Q: What surface does this minibinder cover on its target, a HEPN domain-containing protein from Cytophagales?

The target is: MNDIIAKYLERAESALDAADVLLENDQNLALANRSYYAIFYCICALLLTERIVTKKHEGARVKFHELFVKTGRFSKDAGRMLERNFEARQSADYDMETEITKEQAQLLLHDARAFYQLTLDYFTQHPPVENQ

The 93-residue starting binder is: MTKEERAARHVRNDMAWADELNAEYGRLIASGGSAEEMDDLAADVAEALNDLTGGMEVAKALINATGSEALKRLYRRASVKLEALKRLDRRLR

Modelled complex:
Amino acid sequence: MNDIIAKYLERAESALDAADVLLENDQNLALANRSYYAIFYCICALLLTERIVTKKHEGARVKFHELFVKTGRFSKDAGRMLERNFEARQSADYDMETEITKEQAQLLLHDARAFYQLTLDYFTQHPPVENQ
Amino acid sequence: MTKEERAARHVRNDMAWADELNAEYGRLIASGGSAEEMDDLAADVAEALNDLTGGMEVAKALINATGSEALKRLYRRASVKLEALKRLDRRLR
Repeated sequence: MNDIIAKYLERAESALDAADVLLENDQNLALANRSYYAIFYCICALLLTERIVTKKHEGARVKFHELFVKTGRFSKDAGRMLERNFEARQSADYDMETEITKEQAQLLLHDARAFYQLTLDYFTQHPPVENQ
Repeated sequence: MTKEERAARHVRNDMAWADELNAEYGRLIASGGSAEEMDDLAADVAEALNDLTGGMEVAKALINATGSEALKRLYRRASVKLEALKRLDRRLR
């Protein structure tokens, strides 16, 4: 469990690093994808603390809201960060005419960095159970 | 680590992940894997395909910005793995 959580957090960090490069190079549509995946990997790590393994995006989003937002473990604002990034990624992937401005891309990345930090703070306060 | 080194690590990790998924497919075919196991593999393949594509877009941006020959070589190798993942994705769909 702890090793898998660490892998998800590494993937999240890698996605944030990717988004930085994409922002610097005006690849805003690709940024939306990487920004969302940073949050998604954080959610995967969090759900493992509840012994939930899911590879489906809708299921992961539903469980995160149920177990972390509704319970107050994460704020409603954190839930909105997730939803903004999910909607932007959906639009970028589905709608060939989607345009994402530099300002919008910066907001998405800001959301993802904030969510990542909240996730790290959560694990500081709730260390993963040691490997059995 | 530099941005180039991080991007290269990302791509190499996803290339290794692609190899693992292709090997898992071979094992499931040989053992008669369940429908659930095949669905789980299909989800993993879709995720790896997306992640490798994203990593390669970063590498391409850095190649264009810096002319890195190391990233160019890695990008070509990653393209081979990307095509293999695309073929696996089609098989699982």

A: It covers a mostly helical face with charged, aromatic and aliphatic patches. Binder helix 1 runs along target R11, S14, D17 and E24. Helix 2 reaches from target A18, V21, L22 and N25 across R34, Y37 and Y41 to the loop residue K55. All structures and binding effects here are computed, not measured.

Q: For the first round, what is your best estimate of whether D51->E/L62->A strengthens, weakens or preserves binding?

A: Weakens, by this prediction. In helix 2, D51 forms a salt bridge with target R34 and a hydrogen bond to target Y41, while L62 rests against target V21. The variant cannot be placed reliably, and neither mutation can be blamed alone. The start remains the incumbent, the best design so far.

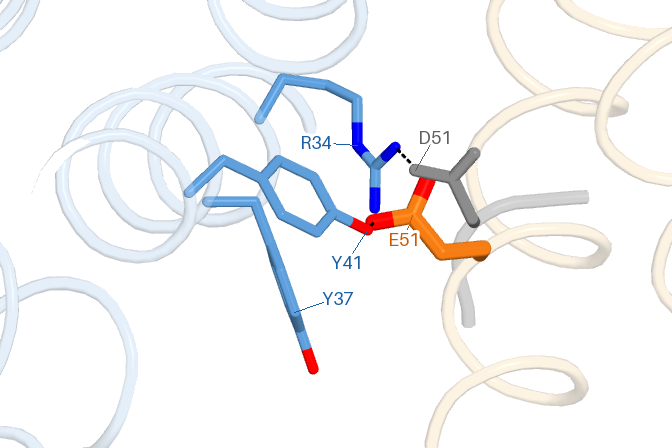
D51->E near target R34, Y37 and Y41, with the old side chain gray, the new one orange and target residues blue. Throughout, dashed lines are the polar contacts of just the one model drawn; only those that persist from model to model count as bonds in the text.

Q: Tell me plainly whether D40->I/A61->G helps or harms binding.

A: Harms, as modelled. In helix 2, D40 grazes target K55 and A61 sits against target N25. Glycine may remove that packing and loosen the helix, but there is no dependable structure to confirm it.

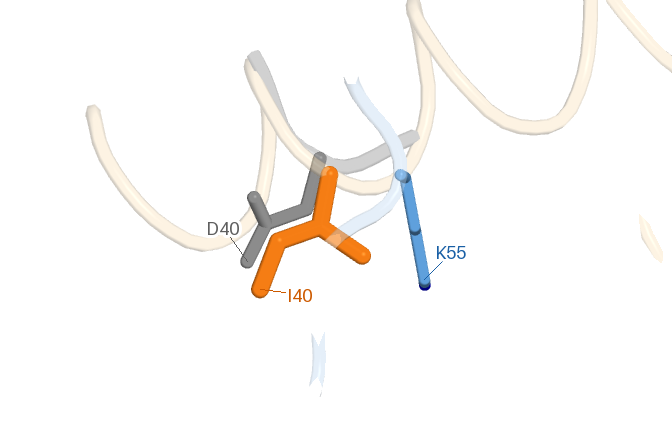
D40->I near target K55, with the variant laid onto the earlier design's pose.

Q: How would H10->Y change the interaction?

A: It is predicted to change little. In helix 1, a hydrogen bond to target S14 gives way to ring packing against the same serine, apparently an even trade. The incumbent keeps H10.

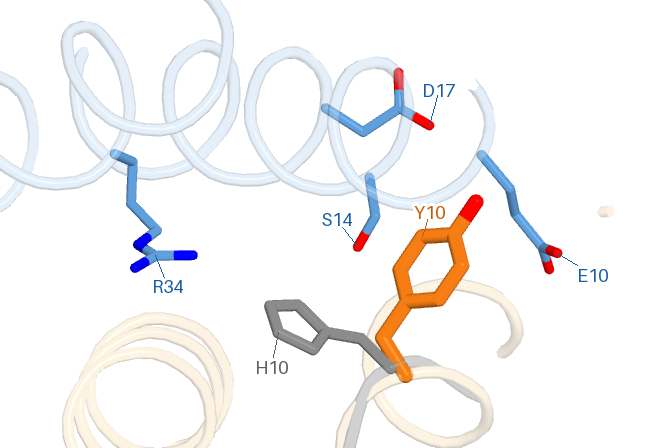
H10->Y among target E10, S14, D17 and R34.

Q: If N50->D/L62->Y were the only difference from the incumbent, would binding remain the same?

A: No, it is expected to decrease. N50, in helix 2, hydrogen-bonds to target R34 and lies against target Y37, and L62 meets target V21. The added charge or the added bulk could be responsible; the new contacts are uncertain.

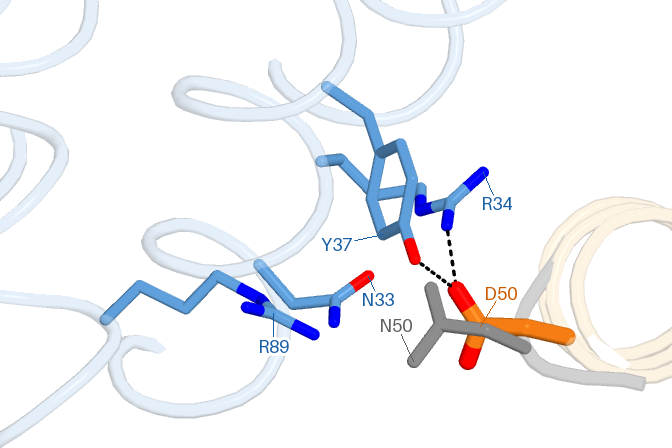
N50->D among target N33, R34, Y37 and R89.

Q: What is your estimate for N50->S alone?

A: Weaker predicted binding. Serine may be too short to reach target R34 and Y37 as asparagine does, though the variant has no trustworthy placement.

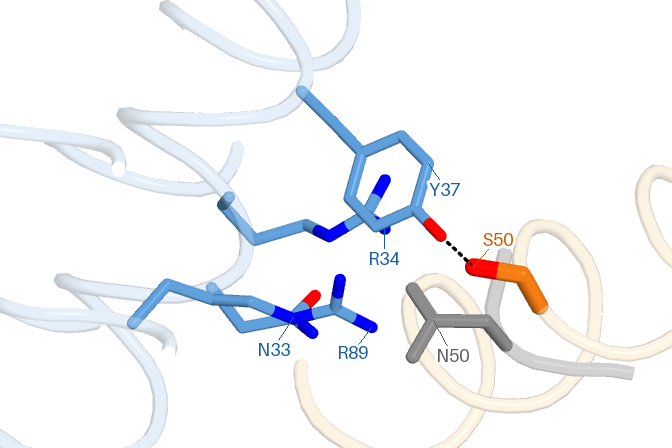
N50->S beside target N33, R34, Y37 and R89.

Q: Does G54->Y help or harm?

A: It helps greatly, by prediction. Glycine in helix 2 only brushes target R34, whereas tyrosine packs against target A30, N33 and R34. The ring probably fills space left empty, and replacing glycine may also steady the helix. This variant becomes the incumbent.

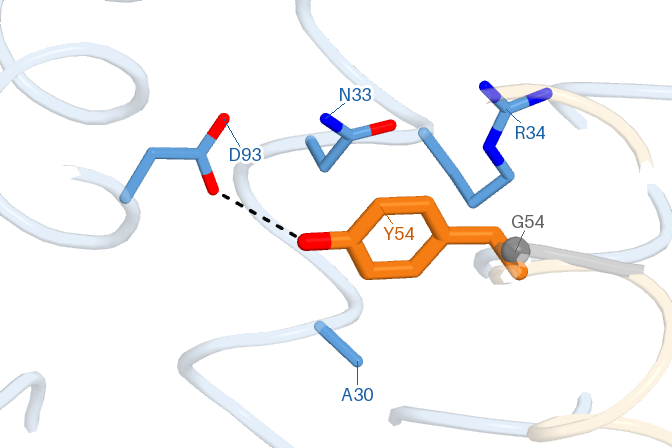
G54->Y among target A30, N33, R34 and D93.

Q: How would D44->L/Y54->Q change the interaction?

A: It would weaken it sharply, as computed. The mutations remove both the helix 2 carboxylate that pairs with target K55 and the new aromatic ring. No reliable arrangement emerges, and this round cannot separate the two losses.

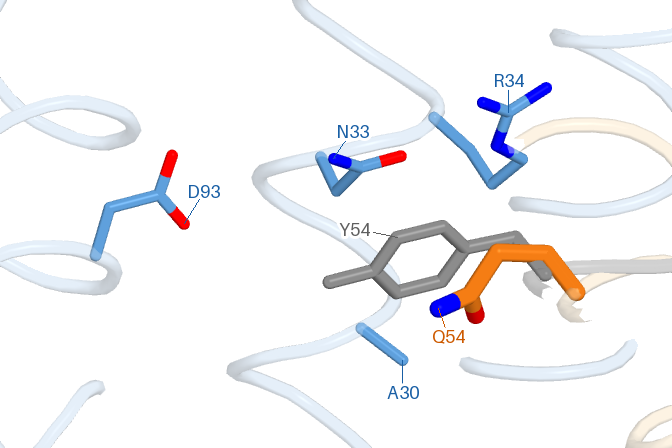
Y54->Q among target A30, N33, R34 and D93.

Q: With only E57->D changed, would binding remain the same?

A: No, predicted binding falls steeply. E57, in helix 2, has no consistent partner, and aspartate just skims target L22 and A30. These contacts don't explain the loss, although aspartate's poorer fit to helices might contribute.

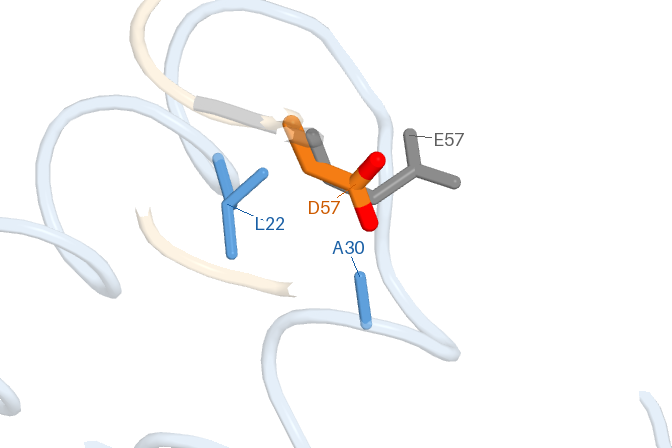
E57->D near target L22 and A30.

Q: What is your estimate for N50->S now that Y54 is present?

A: Much weaker, by this prediction. In this incumbent, N50 hydrogen-bonds to target N33 and still leans on target Y37. Serine again leaves the binding geometry unresolved, suggesting that a small hydroxyl cannot stand in for the longer amide.

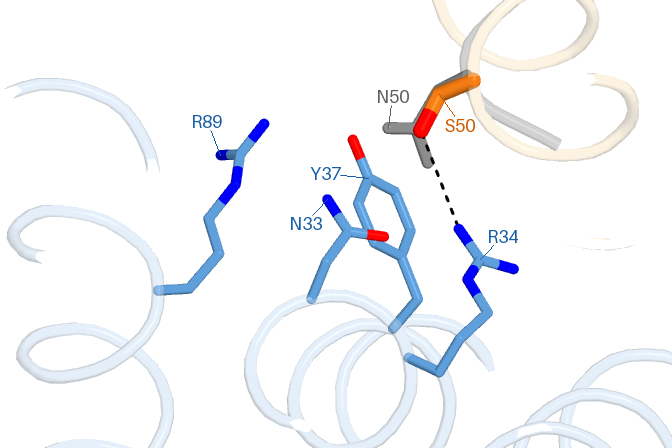
N50->S with target N33, R34, Y37 and R89.

Q: Plainly, does Y54->L help or harm?

A: Harms, and by a large predicted margin. The variant has no convincing fit to compare with tyrosine's against target A30, N33 and R34. Hydrophobicity alone seems insufficient, so the ring's shape, its reach or its hydroxyl may matter.

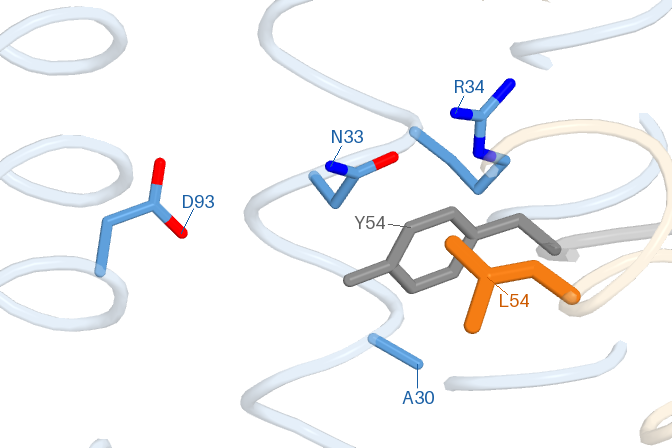
Y54->L among target A30, N33, R34 and D93.

Q: How would D44->I/D51->N change the interaction?

A: It likely wouldn't, as modelled. I44 gives up the salt bridge to target K55, and binder A43 loses its packing there, but binder D40 now pairs with that lysine. N51 replaces the salt bridge to target R34 with hydrogen bonds to target R34 and Y41. These gains may offset the losses. Neither mutation is kept.

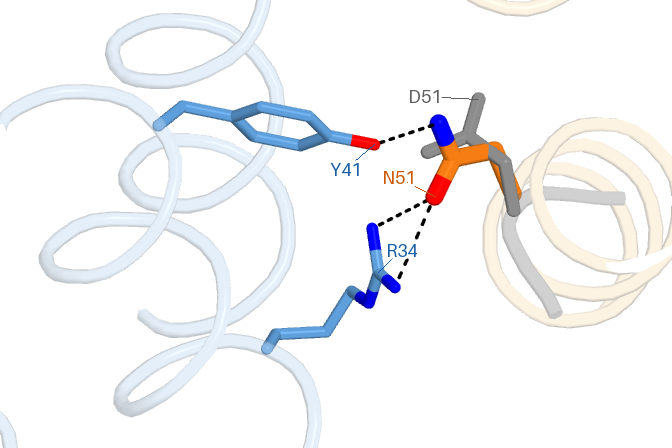
D51->N beside target R34 and Y41.

Q: If D40->A were the only difference, would binding hold?

A: No, it is expected to decrease. D40 makes only glancing contact with target K55, and alanine has no lasting partner. So faint a contact explains little, though longer-range attraction to the lysine may be lost.

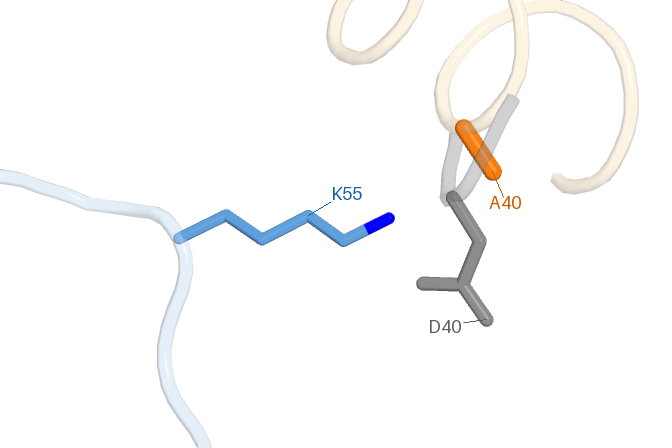
D40->A near target K55.

Q: Would you estimate that V58->F strengthens, weakens or preserves binding?

A: Weakens, by this prediction. Valine in helix 2 nestles against target A18, V21 and L22. Phenylalanine keeps the first two but exchanges target L22 for the charged D17, suggesting that the ring is too large to sit well on this hydrophobic patch.

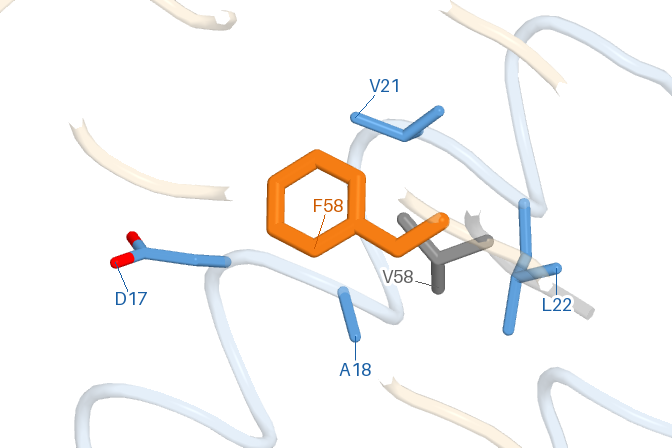
V58->F among target D17, A18, V21 and L22.

Q: Does A43->T/D51->G help or harm?

A: Harms, as computed. Threonine in helix 2 meets target K55 just as alanine does, but G51 loses the salt bridge and scarcely reaches target R34. That loss is the likelier cause, although the mutations are not separated.

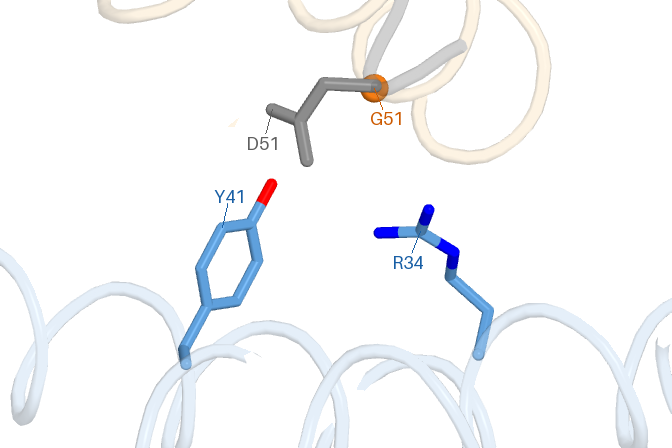
D51->G beside target R34 and Y41.

Q: How would R6->K/A61->I change the interaction?

A: It is predicted to strengthen it greatly. K6, in helix 1, retains the salt bridge to target D17 and also packs against it. I61 keeps alanine's contact with target N25 and extends to target V21, plausibly burying more hydrophobic surface. Elsewhere, binder N13 gains a hydrogen bond to target E10, and binder D51 settles against target Y41. The mutations share the credit, and both enter the new incumbent.

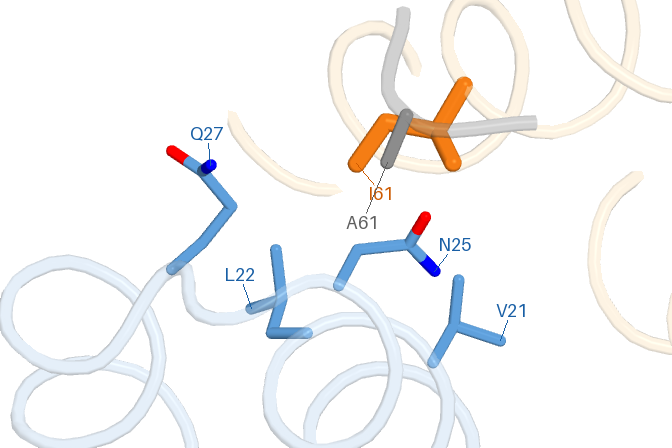
A61->I among target V21, L22, N25 and Q27.

Q: With E57->I as the only difference, would binding remain the same?

A: Yes, roughly, by prediction. Glutamate now lightly touches target L22, Q27 and A30, and isoleucine only skims that leucine. The position seems peripheral and its charge dispensable. E57 stays.

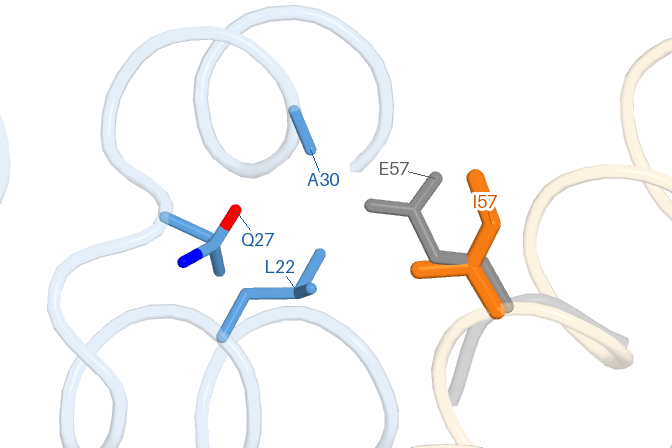
E57->I near target L22, Q27 and A30.

Q: What is your best estimate for E47->Q/D51->N?

A: Predicted binding is about preserved. E47, in helix 2, hydrogen-bonds to target Y37 and H57 and lies against that tyrosine; glutamine rests on target F40 instead. N51 swaps the salt bridge to target R34 for a hydrogen bond and keeps its contacts with target Y41. Binder K6 lets go of target D17 as binder H10 bonds to it, and binder N50 switches from target N33 to R34. The changes appear to balance, and the incumbent stands.

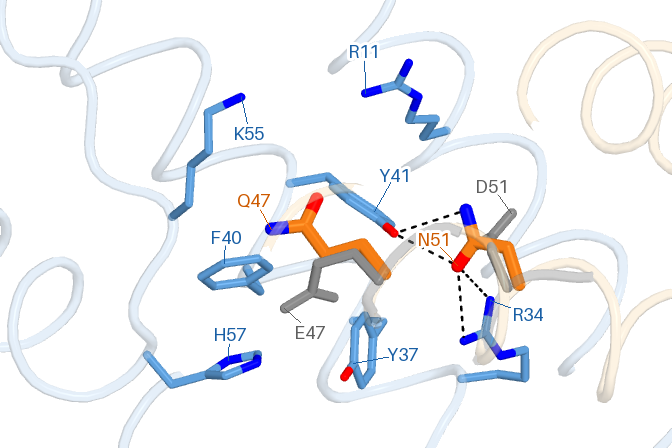
E47->Q/D51->N among target R11, R34, Y37, F40, Y41, K55 and H57.

Q: Tell me plainly whether A43->Q helps or harms.

A: Neither, really, as modelled. Both side chains lie against target K55, and the longer one finds no new partner. A43 stays.

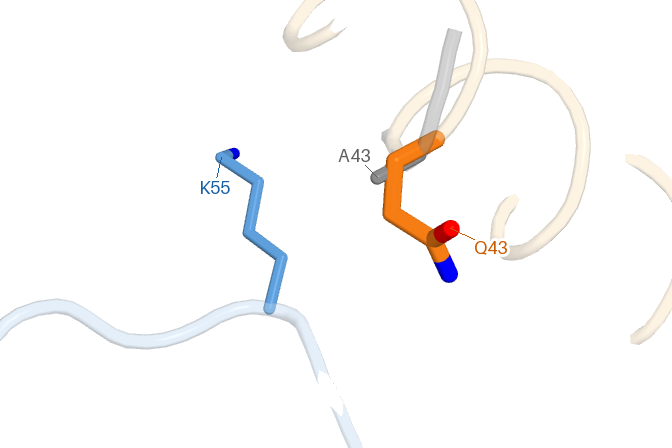
A43->Q beside target K55.

Q: How would H10->N/E47->N change the interaction?

A: It would strengthen it, by prediction. N10 keeps histidine's current packing against target S14 and adds a hydrogen bond to target D17. N47 preserves glutamate's contacts with target Y37 and H57 and adds a hydrogen bond to the backbone of target K55. A short amide, able to both donate and accept, may suit these sites.

Binder R9 takes over from K6 in the salt bridge to target D17, and binder N13 loses its bond to target E10. Target K56 gains a salt bridge with binder D39 and packing from binder A43. Neither mutation can be credited alone, and both are kept.

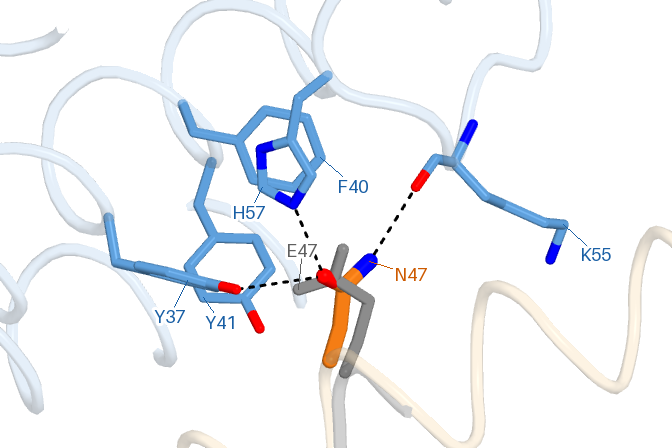
E47->N among target Y37, F40, Y41, K55 and H57.

Q: Which design is best overall?

A: The one carrying R6->K/H10->N/E47->N/G54->Y/A61->I. Its predicted binding is far better than the start's, and its interface is modelled with confidence.

Its sequence is: MTKEEKAARNVRNDMAWADELNAEYGRLIASGGSAEEMDDLAADVANALNDLTYGMEVAKILINATGSEALKRLYRRASVKLEALKRLDRRLR

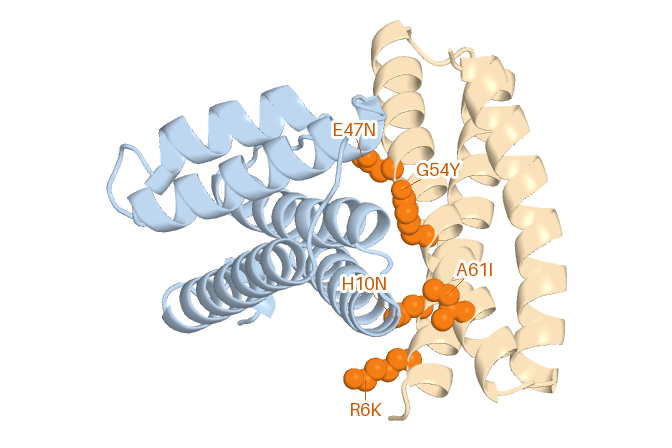
The whole final complex, with the target pale blue, the binder pale orange and side chains that differ from the start as orange spheres.

Q: What does this target want from a binder?

A: The predictions favor close packing along helix 2. The clearest case is tyrosine at 54, against target A30, N33 and R34. They also favor aliphatic side chains around target V21 and N25: V58, I61 and L62, though the last two positions change only in paired mutations.

Among polar contacts, they favor asparagine at 50 for target N33 and Y37, aspartate or asparagine at 51 for target R34 and Y41, and asparagine at 47, together with N10, for target Y37, H57 and the K55 backbone. Binder D39, D40 and D44 complement the target's K55 and K56, while K6, R9 and N10 in helix 1 gather around target D17. Binder position 43 tolerates a longer side chain.

The predictions argue against glycine or leucine at 54, serine at 50, phenylalanine at 58 and alanine at 40. They also disfavor aspartate at 57, even though that position hardly meets the target and accepts isoleucine.